# Shaping a minibinder against shikimate kinase

The starting design was a helical minibinder of 74 residues, set against bacterial shikimate kinase.

Target: MKNIVLTGFMGTGKTEVGKELAQIRGLKLIDLDTEIEKSEKMTINEIFKQFGEQKFRDIESEMIEKLSRERNVIISTGGGAVLKQQNMDILKKTGIVICFMATPETILQRTGNSDNRPLLMVDNPLEKIRELLEFRRPFYEKADLMIDTEDKTPRQIAEEIIDQIRNSKL

Starting binder: SDELLRELERLAREYGGMSLEEFARRFFNIVEKNPDKIALIMFLELLERAFEHPGFTVEGAYEMLKGIYERYRQ

Modelled complex:
Amino acid sequence: MKNIVLTGFMGTGKTEVGKELAQIRGLKLIDLDTEIEKSEKMTINEIFKQFGEQKFRDIESEMIEKLSRERNVIISTGGGAVLKQQNMDILKKTGIVICFMATPETILQRTGNSDNRPLLMVDNPLEKIRELLEFRRPFYEKADLMIDTEDKTPRQIAEEIIDQIRNSKL
Amino acid sequence: SDELLRELERLAREYGGMSLEEFARRFFNIVEKNPDKIALIMFLELLERAFEHPGFTVEGAYEMLKGIYERYRQ
């Protein structure tokens, strides 16, 4: 039985859908960044400050290897973690990697509700989001499933994921 | 390019007291002047950290961006 791995661009609803999937399936939801912070007893910000980016990426890859050996869990990752092909390959060995999609308009709206809103500080943020999505597209297309989140509740998306896994030859 | 690193270092000398939002805005202006693949990777990572981790600091952002640049310039 494969794990479920949730990834995608910021503002696509991964966390909320992950909670719904966990409830429906009776599975543990594991957030990669939270597990890194628990294991290191440091925030990710502190890891960057004390050890730098390369060390963080090594820690991240080690945690991905550890979590990929779990069974029957839901793993939520940030969009950047799967840009390293090694990480994507490891996650796909024991899990179904699901990439969440939304329109640039929806991403802008959702990210505008956070405490830190640097995207709102840029000129023409809609076009910048579009550019960044296109940049990320080749990496996200390596996922096992692409799920459109537009105009759907987290519950509806979770049910769609379950249906697609059941009906696919994955 | 080395120009992106030099501009990041110039911004770093000014970031004392700067909000993460103002740091990101200034870094975005640097990226627009020197748009390349590495700059886009750096900017996207900055956006994601700012969105996903409200306690992320300018000091953490700088070290992250510097590290990304150093990793990819090879």

Binder helix 3 ran through the middle of the interface, placing L44, L47 and F51 against a patch that included target F9, M10 and L132, while its charged side chains paired with target K14, D33, R57 and R136. Helix 2 covered the target's P118 to K128 stretch. The loop after helix 3 joined helix 4 in covering target N45 to E53.

All structures and binding changes here were computed by a structure prediction model, and none was measured. Each step edited the incumbent, the best design so far, and was compared with it. Residues belong to the binder unless assigned to the target.

## The central helix and its neighbors

Step 1 combined E52K with G60F, and the modelled interaction became much weaker. No reliable bound arrangement emerged. E52 had formed a salt bridge with target K14, which lysine would be expected to repel, and G60 lay near target N45, F48 and K49, perhaps with little room for a ring.

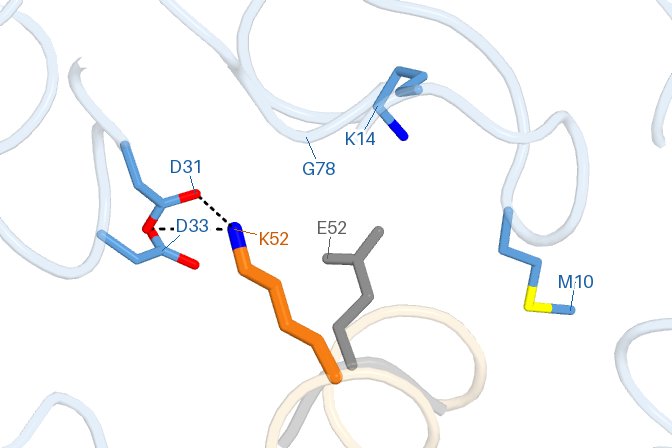
E52K is shown near target K14, D31 and D33, with the old side chain gray, the new one orange and target residues blue. In every panel, a dashed line is a polar contact in that particular model; only those that persist from model to model count as bonds in the text.

In step 2, E48H and F56N were computed to be strongly unfavorable, again leaving the binder's placement uncertain. E48 had paired with target R136, and F56 had rested on target N45 and F48. A charge and an aromatic surface went together, so neither could be singled out.

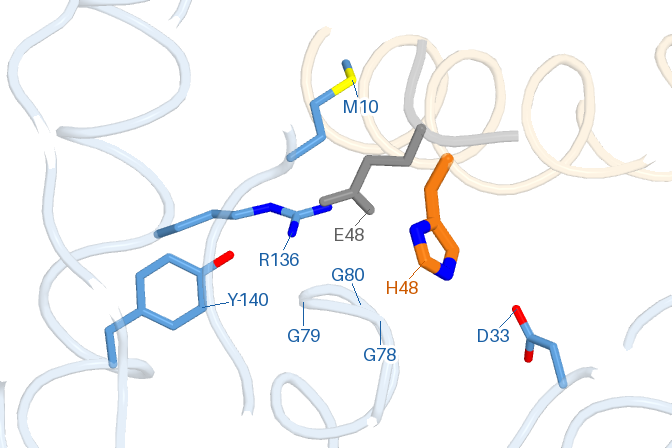
E48H is shown near target M10, G79 and R136.

Step 3 introduced F28Y, L44D and F51Y, and the modelled interaction grew stronger. Y28 added a hydrogen bond to the backbone of target D123. D44 gave up leucine's contact with target F9 but formed a salt bridge with target R136, while Y51 stayed against target M10, G11 and T111. E48 also gained hydrogen bonds to the backbone of target G79 and G80. These polar links plausibly helped, and all three edits entered the incumbent.

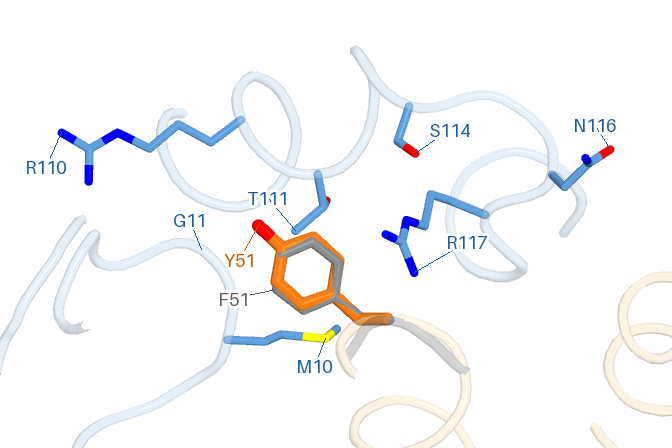
F51Y is shown near target M10, G11 and T111.

E45D and I68L, in step 4, weakened the predicted interaction. The shorter D45 still paired with target R57 but now lay near target E53, possibly causing repulsion. L68 touched target E53 just as isoleucine had.

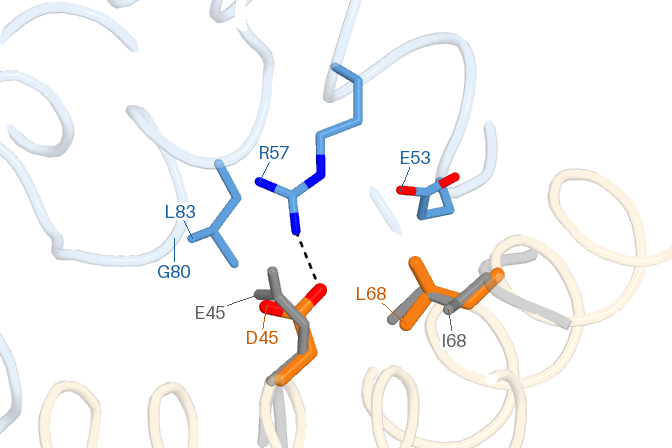
E45D and I68L are shown near target E53 and R57.

With V31F, F56Y and G67N in step 5, predicted binding fell sharply. Y56 left target F48 and hydrogen-bonded to target E37 and the backbone of target I44. N67 leaned on target E53, and F31 found no stable partner. Y28 also switched its hydrogen bond from target D123 to M121. The new contacts apparently could not replace the old arrangement.

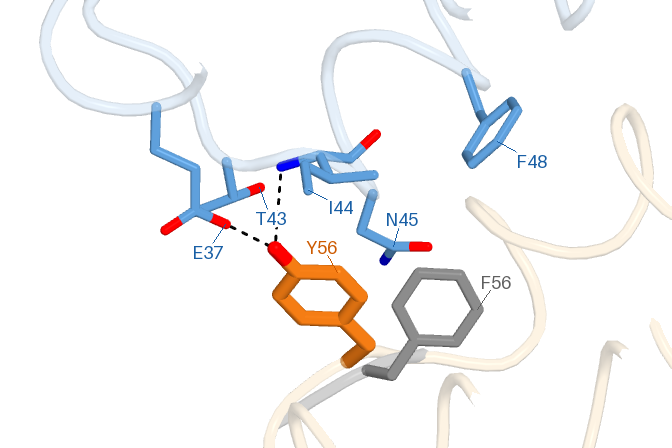
F56Y is shown near target E37, I44, N45 and F48.

Step 6, L47A with R71K, was computed to be unfavorable. Leucine had covered target M10 and L119, whereas alanine reached only target P118. K71 lost arginine's salt bridge with target E53. Either the lost hydrophobic cover or the lost pairing could explain the decline.

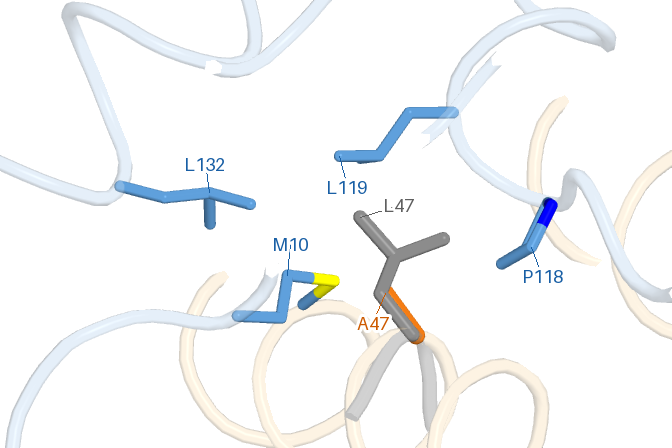
L47A is shown near target M10, P118 and L119.

The modelled interaction also weakened in step 7, with L40T and E63D. L40 had spanned target E131, L132 and F135, but the smaller, more polar threonine kept only the last. D63 shifted from target K49 to F48. Both side chains may have been too short for their sites.

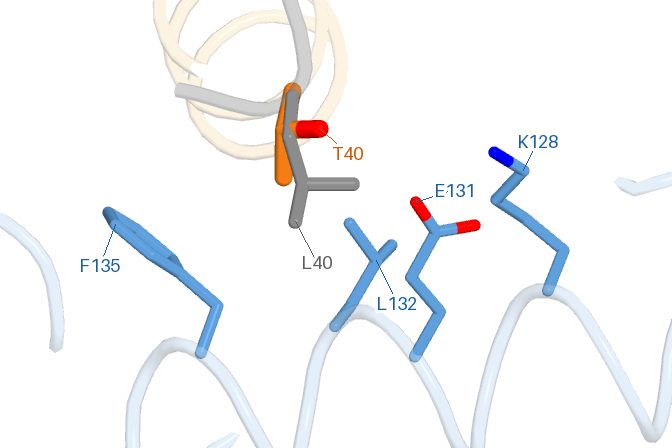
L40T is shown near target E131, L132 and F135.

Step 8 paired A24I with E48H and strengthened the modelled interaction. Isoleucine reached target P118 and M121, where alanine had lacked a lasting contact. H48 surrendered the salt bridge with target R136 and the bonds to target G79 and G80. Instead it lay against target F9, M10 and R136, hydrogen-bonding to the M10 backbone and to R136. A polar ring seems suited to this partly hydrophobic site.

Both edits were carried forward. Because E48H had also appeared in step 2, that loss probably reflected F56N or the earlier background.

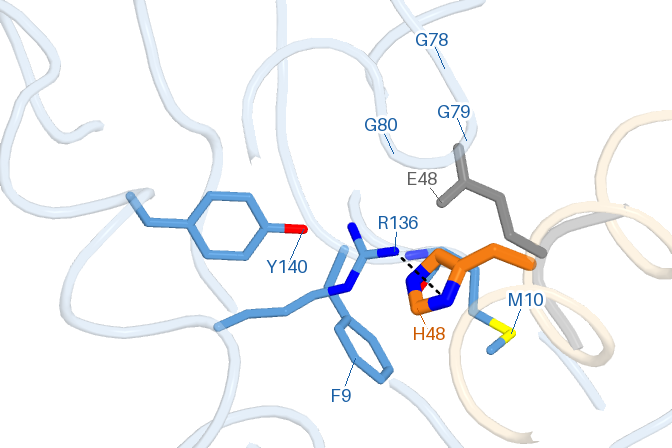
E48H is shown near target F9, M10 and R136.

## Helix 2 and the target's P118 region

In step 9, E21P, A50D and E52M made the predicted interaction weaker. D50 gained a salt bridge with target R117, but P21 only grazed target M121, and M52 lost glutamate's hydrogen bond to the backbone of target G79. Proline may also have disturbed helix 2, where I24 slipped off target M121.

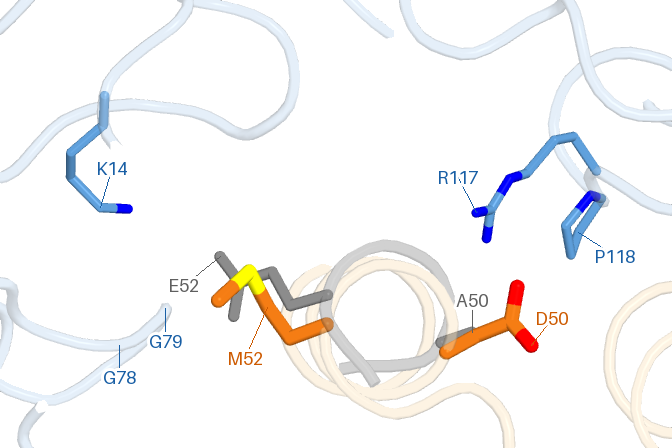
A50D and E52M are shown near target G79, R117 and P118.

I24Y, Y28N and E59Q proved unfavorable in the computation for step 10. Y24 extended its contacts to target V122, but the shorter N28 lost the hydrogen bond to target D123. Neutral Q59 still touched target K49 without a salt bridge. The two lost polar links offered a likely explanation.

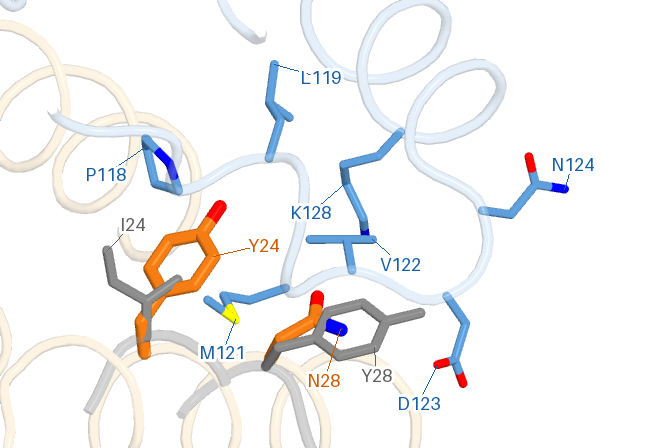
Y28N and I24Y are shown near target P118, M121, V122 and D123.

Step 11 brought Y28T and M64W, and the modelled interaction became far weaker. T28 scarcely reached target V122 and made no bond to target D123. W64 spread from target F48 onto target F56 and R57, while T57 lost its hydrogen bonds to target N45. The bulky ring may have displaced the binder's loop.

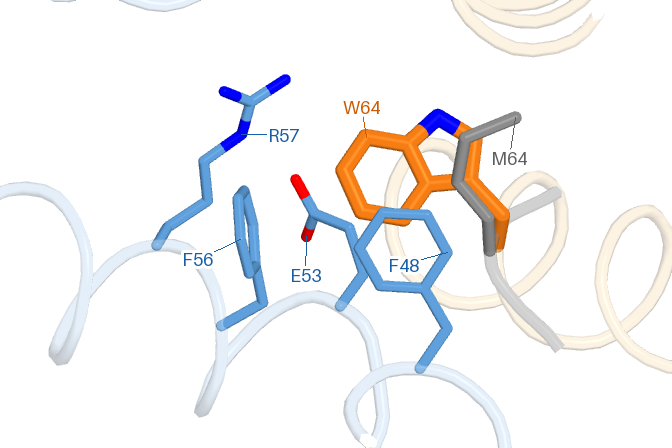
M64W is shown near target F48, F56 and R57.

I24Y and A50W left predicted binding essentially unchanged in step 12, and the incumbent stayed. Y24 added a hydrogen bond to the backbone of target P118, and W50 spread across target N116, P118 and M121. This region apparently had room for large rings without rewarding them. The result also pointed, tentatively, away from I24Y as the cause of the loss in step 10.

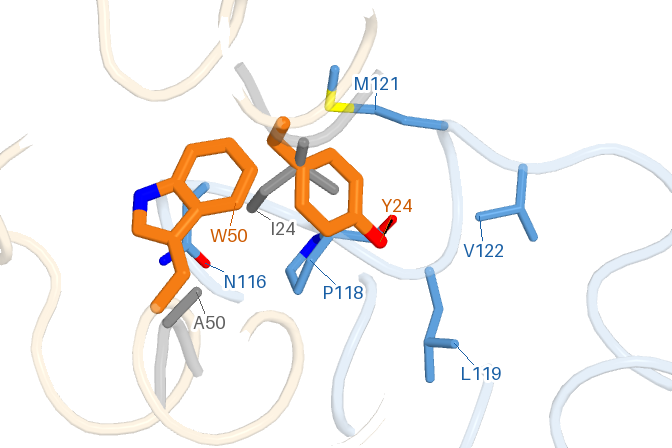
I24Y and A50W are shown near target N116, P118 and M121.

## Around target M10 and R136, and along the flanks

For step 13, the edits were R25Y, H48I and Y51Q, and the modelled interaction weakened. Y25 touched target M121 as arginine had. I48 lost both of histidine's hydrogen bonds and its contact with target F9 and M10. Q51 bonded to target S114 and the N116 backbone but left target G11. The two rings may have fitted around target M10 better than their replacements.

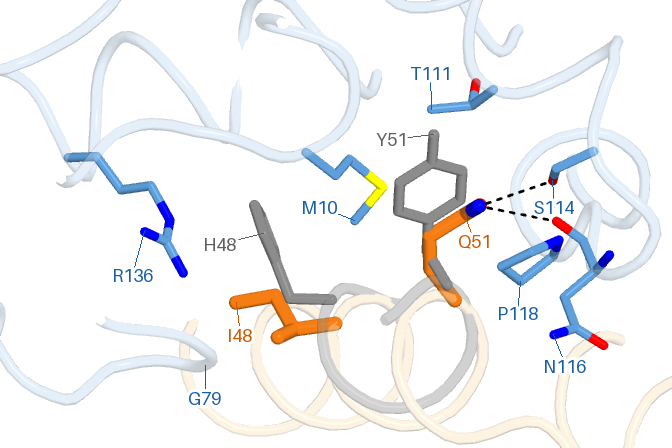
Y51Q and H48I are shown near target M10, S114, N116 and R136.

Step 14 tested E32M, L47M and H48N, which were computed to be unfavorable. M32 lost the salt bridge with target K128, and M47 moved off target M10 toward L119. N48 kept only a contact with target M10, suggesting that polarity alone could not stand in for histidine's shape and reach.

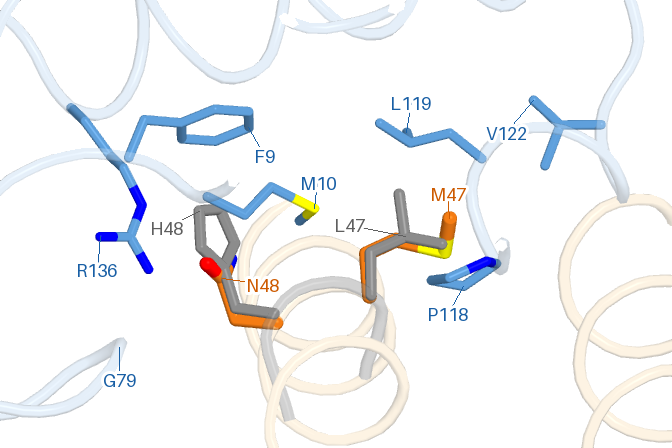
H48N and L47M are shown near target F9, M10, L119 and R136.

Predicted binding declined with D44L and H53R in step 15. Restoring leucine recovered contact with target F9 but removed the salt bridge with target R136, and H48 lost its bond to the backbone of target M10. R53 exchanged a hydrogen bond with target D33 for salt bridges with target D31 and E37. The result was consistent with a useful role for D44, without isolating it.

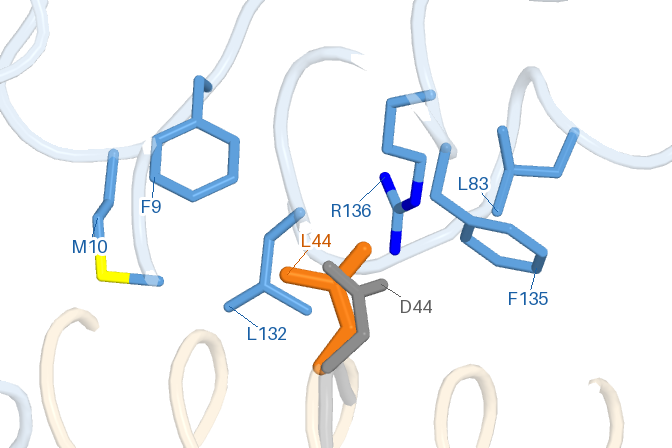
D44L is shown near target F9, L132 and R136.

In step 16, A50L, M64Q and I68K greatly weakened the modelled interaction. L50 remained on target P118 and gained a backbone hydrogen bond to target N116, while Q64 still touched target F48. K68 paired with target E53 but approached the positively charged target R57. Repulsion and the loss of hydrophobic side chains from helix 4 may both have contributed.

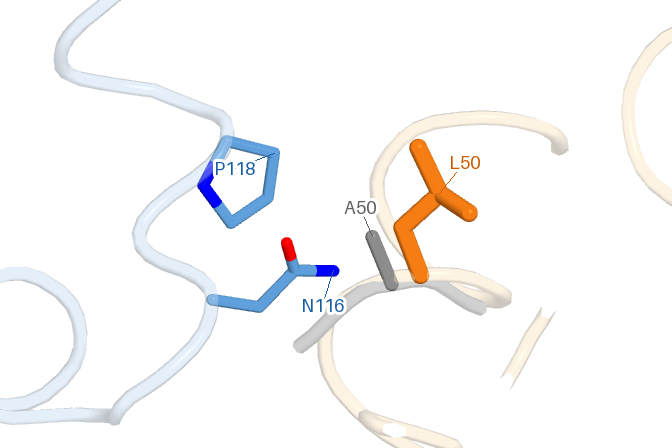
A50L is shown near target N116 and P118.

R25V with A50N, in step 17, made little difference to the predicted interaction and was not kept. V25 contacted target P118, M121 and V122, and N50 traded target P118 for a hydrogen bond with target N116. I24 meanwhile lost target M121, so gains and losses may have balanced.

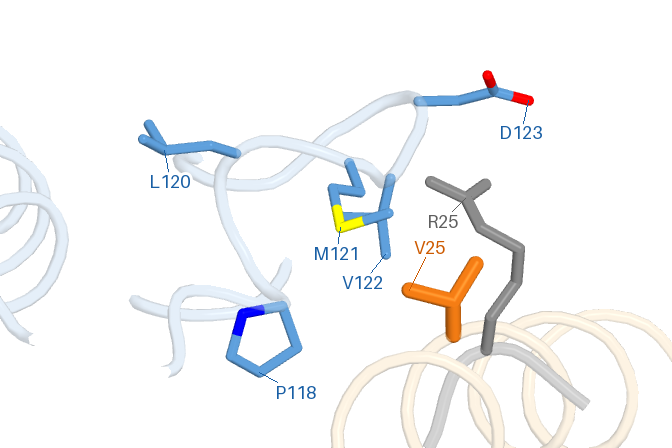
R25V is shown near target P118, M121 and V122.

Step 18 made two conservative edits, D44E and M64L, and the modelled interaction became much weaker. E44 retained the salt bridge with target R136, but H48 lost both its hydrogen bond and its packing with that arginine. The longer acid may have upset their shared arrangement. L64 still touched target F48, so the contacts did not fully explain the size of the loss.

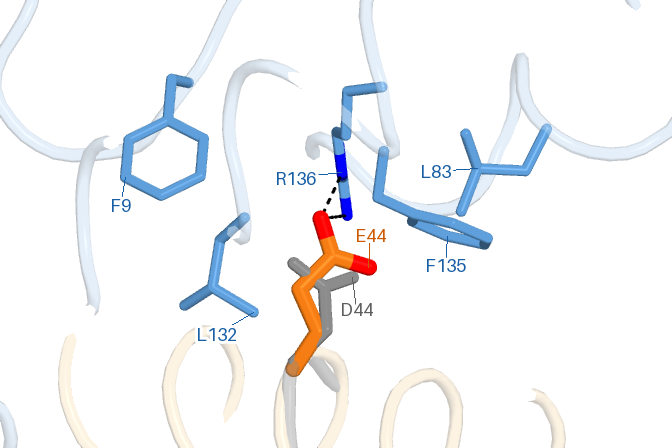
D44E is shown near target L132, F135 and R136.

## What the target wants from a binder

The best design came from step 8 and carried A24I, F28Y, L44D, E48H and F51Y. Its interface was confidently predicted, and the modelled interaction was much stronger than at the start.

Best design: SDELLRELERLAREYGGMSLEEFIRRFYNIVEKNPDKIALIMFDELLHRAYEHPGFTVEGAYEMLKGIYERYRQ

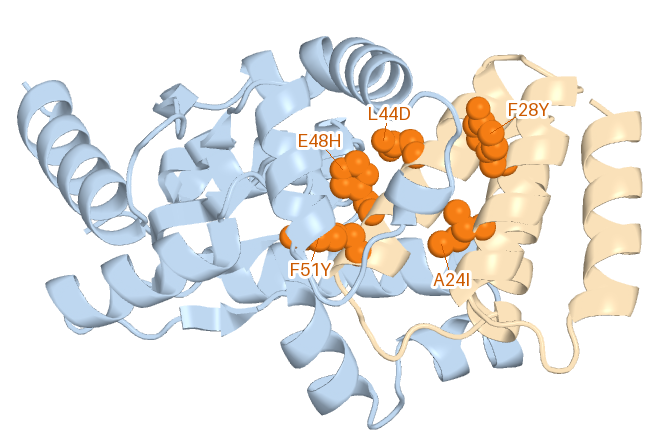
The whole complex is shown with the target pale blue, the binder pale orange and the side chains that differ from the start as orange spheres.

Since edits always came in groups, preferences at single positions remain inferences. On helix 3, the predictions favored a short acid at 44 and histidine at 48, sharing target R136. Around them they favored leucines at 40 and 47, covering target L132 and M10, a tyrosine at 51 over target M10 and G11, and glutamate at 52 beside target G79.

On helix 2, they favored more bulk than alanine at 24, against target P118 and M121, and a tyrosine at 28 reaching the backbone of target D123. Positions 25 and 50 appeared more tolerant. On the other flank, they favored keeping F56 and M64 against target F48, as every variant that replaced either was computed to be strongly unfavorable.

The predictions argued against trimming the hydrophobic anchors, lengthening the acid at 44, or giving up the salt bridges with target K49, E53 and K128. New hydrogen bonds and charge pairs generally brought no predicted gain when established contacts were sacrificed along the way.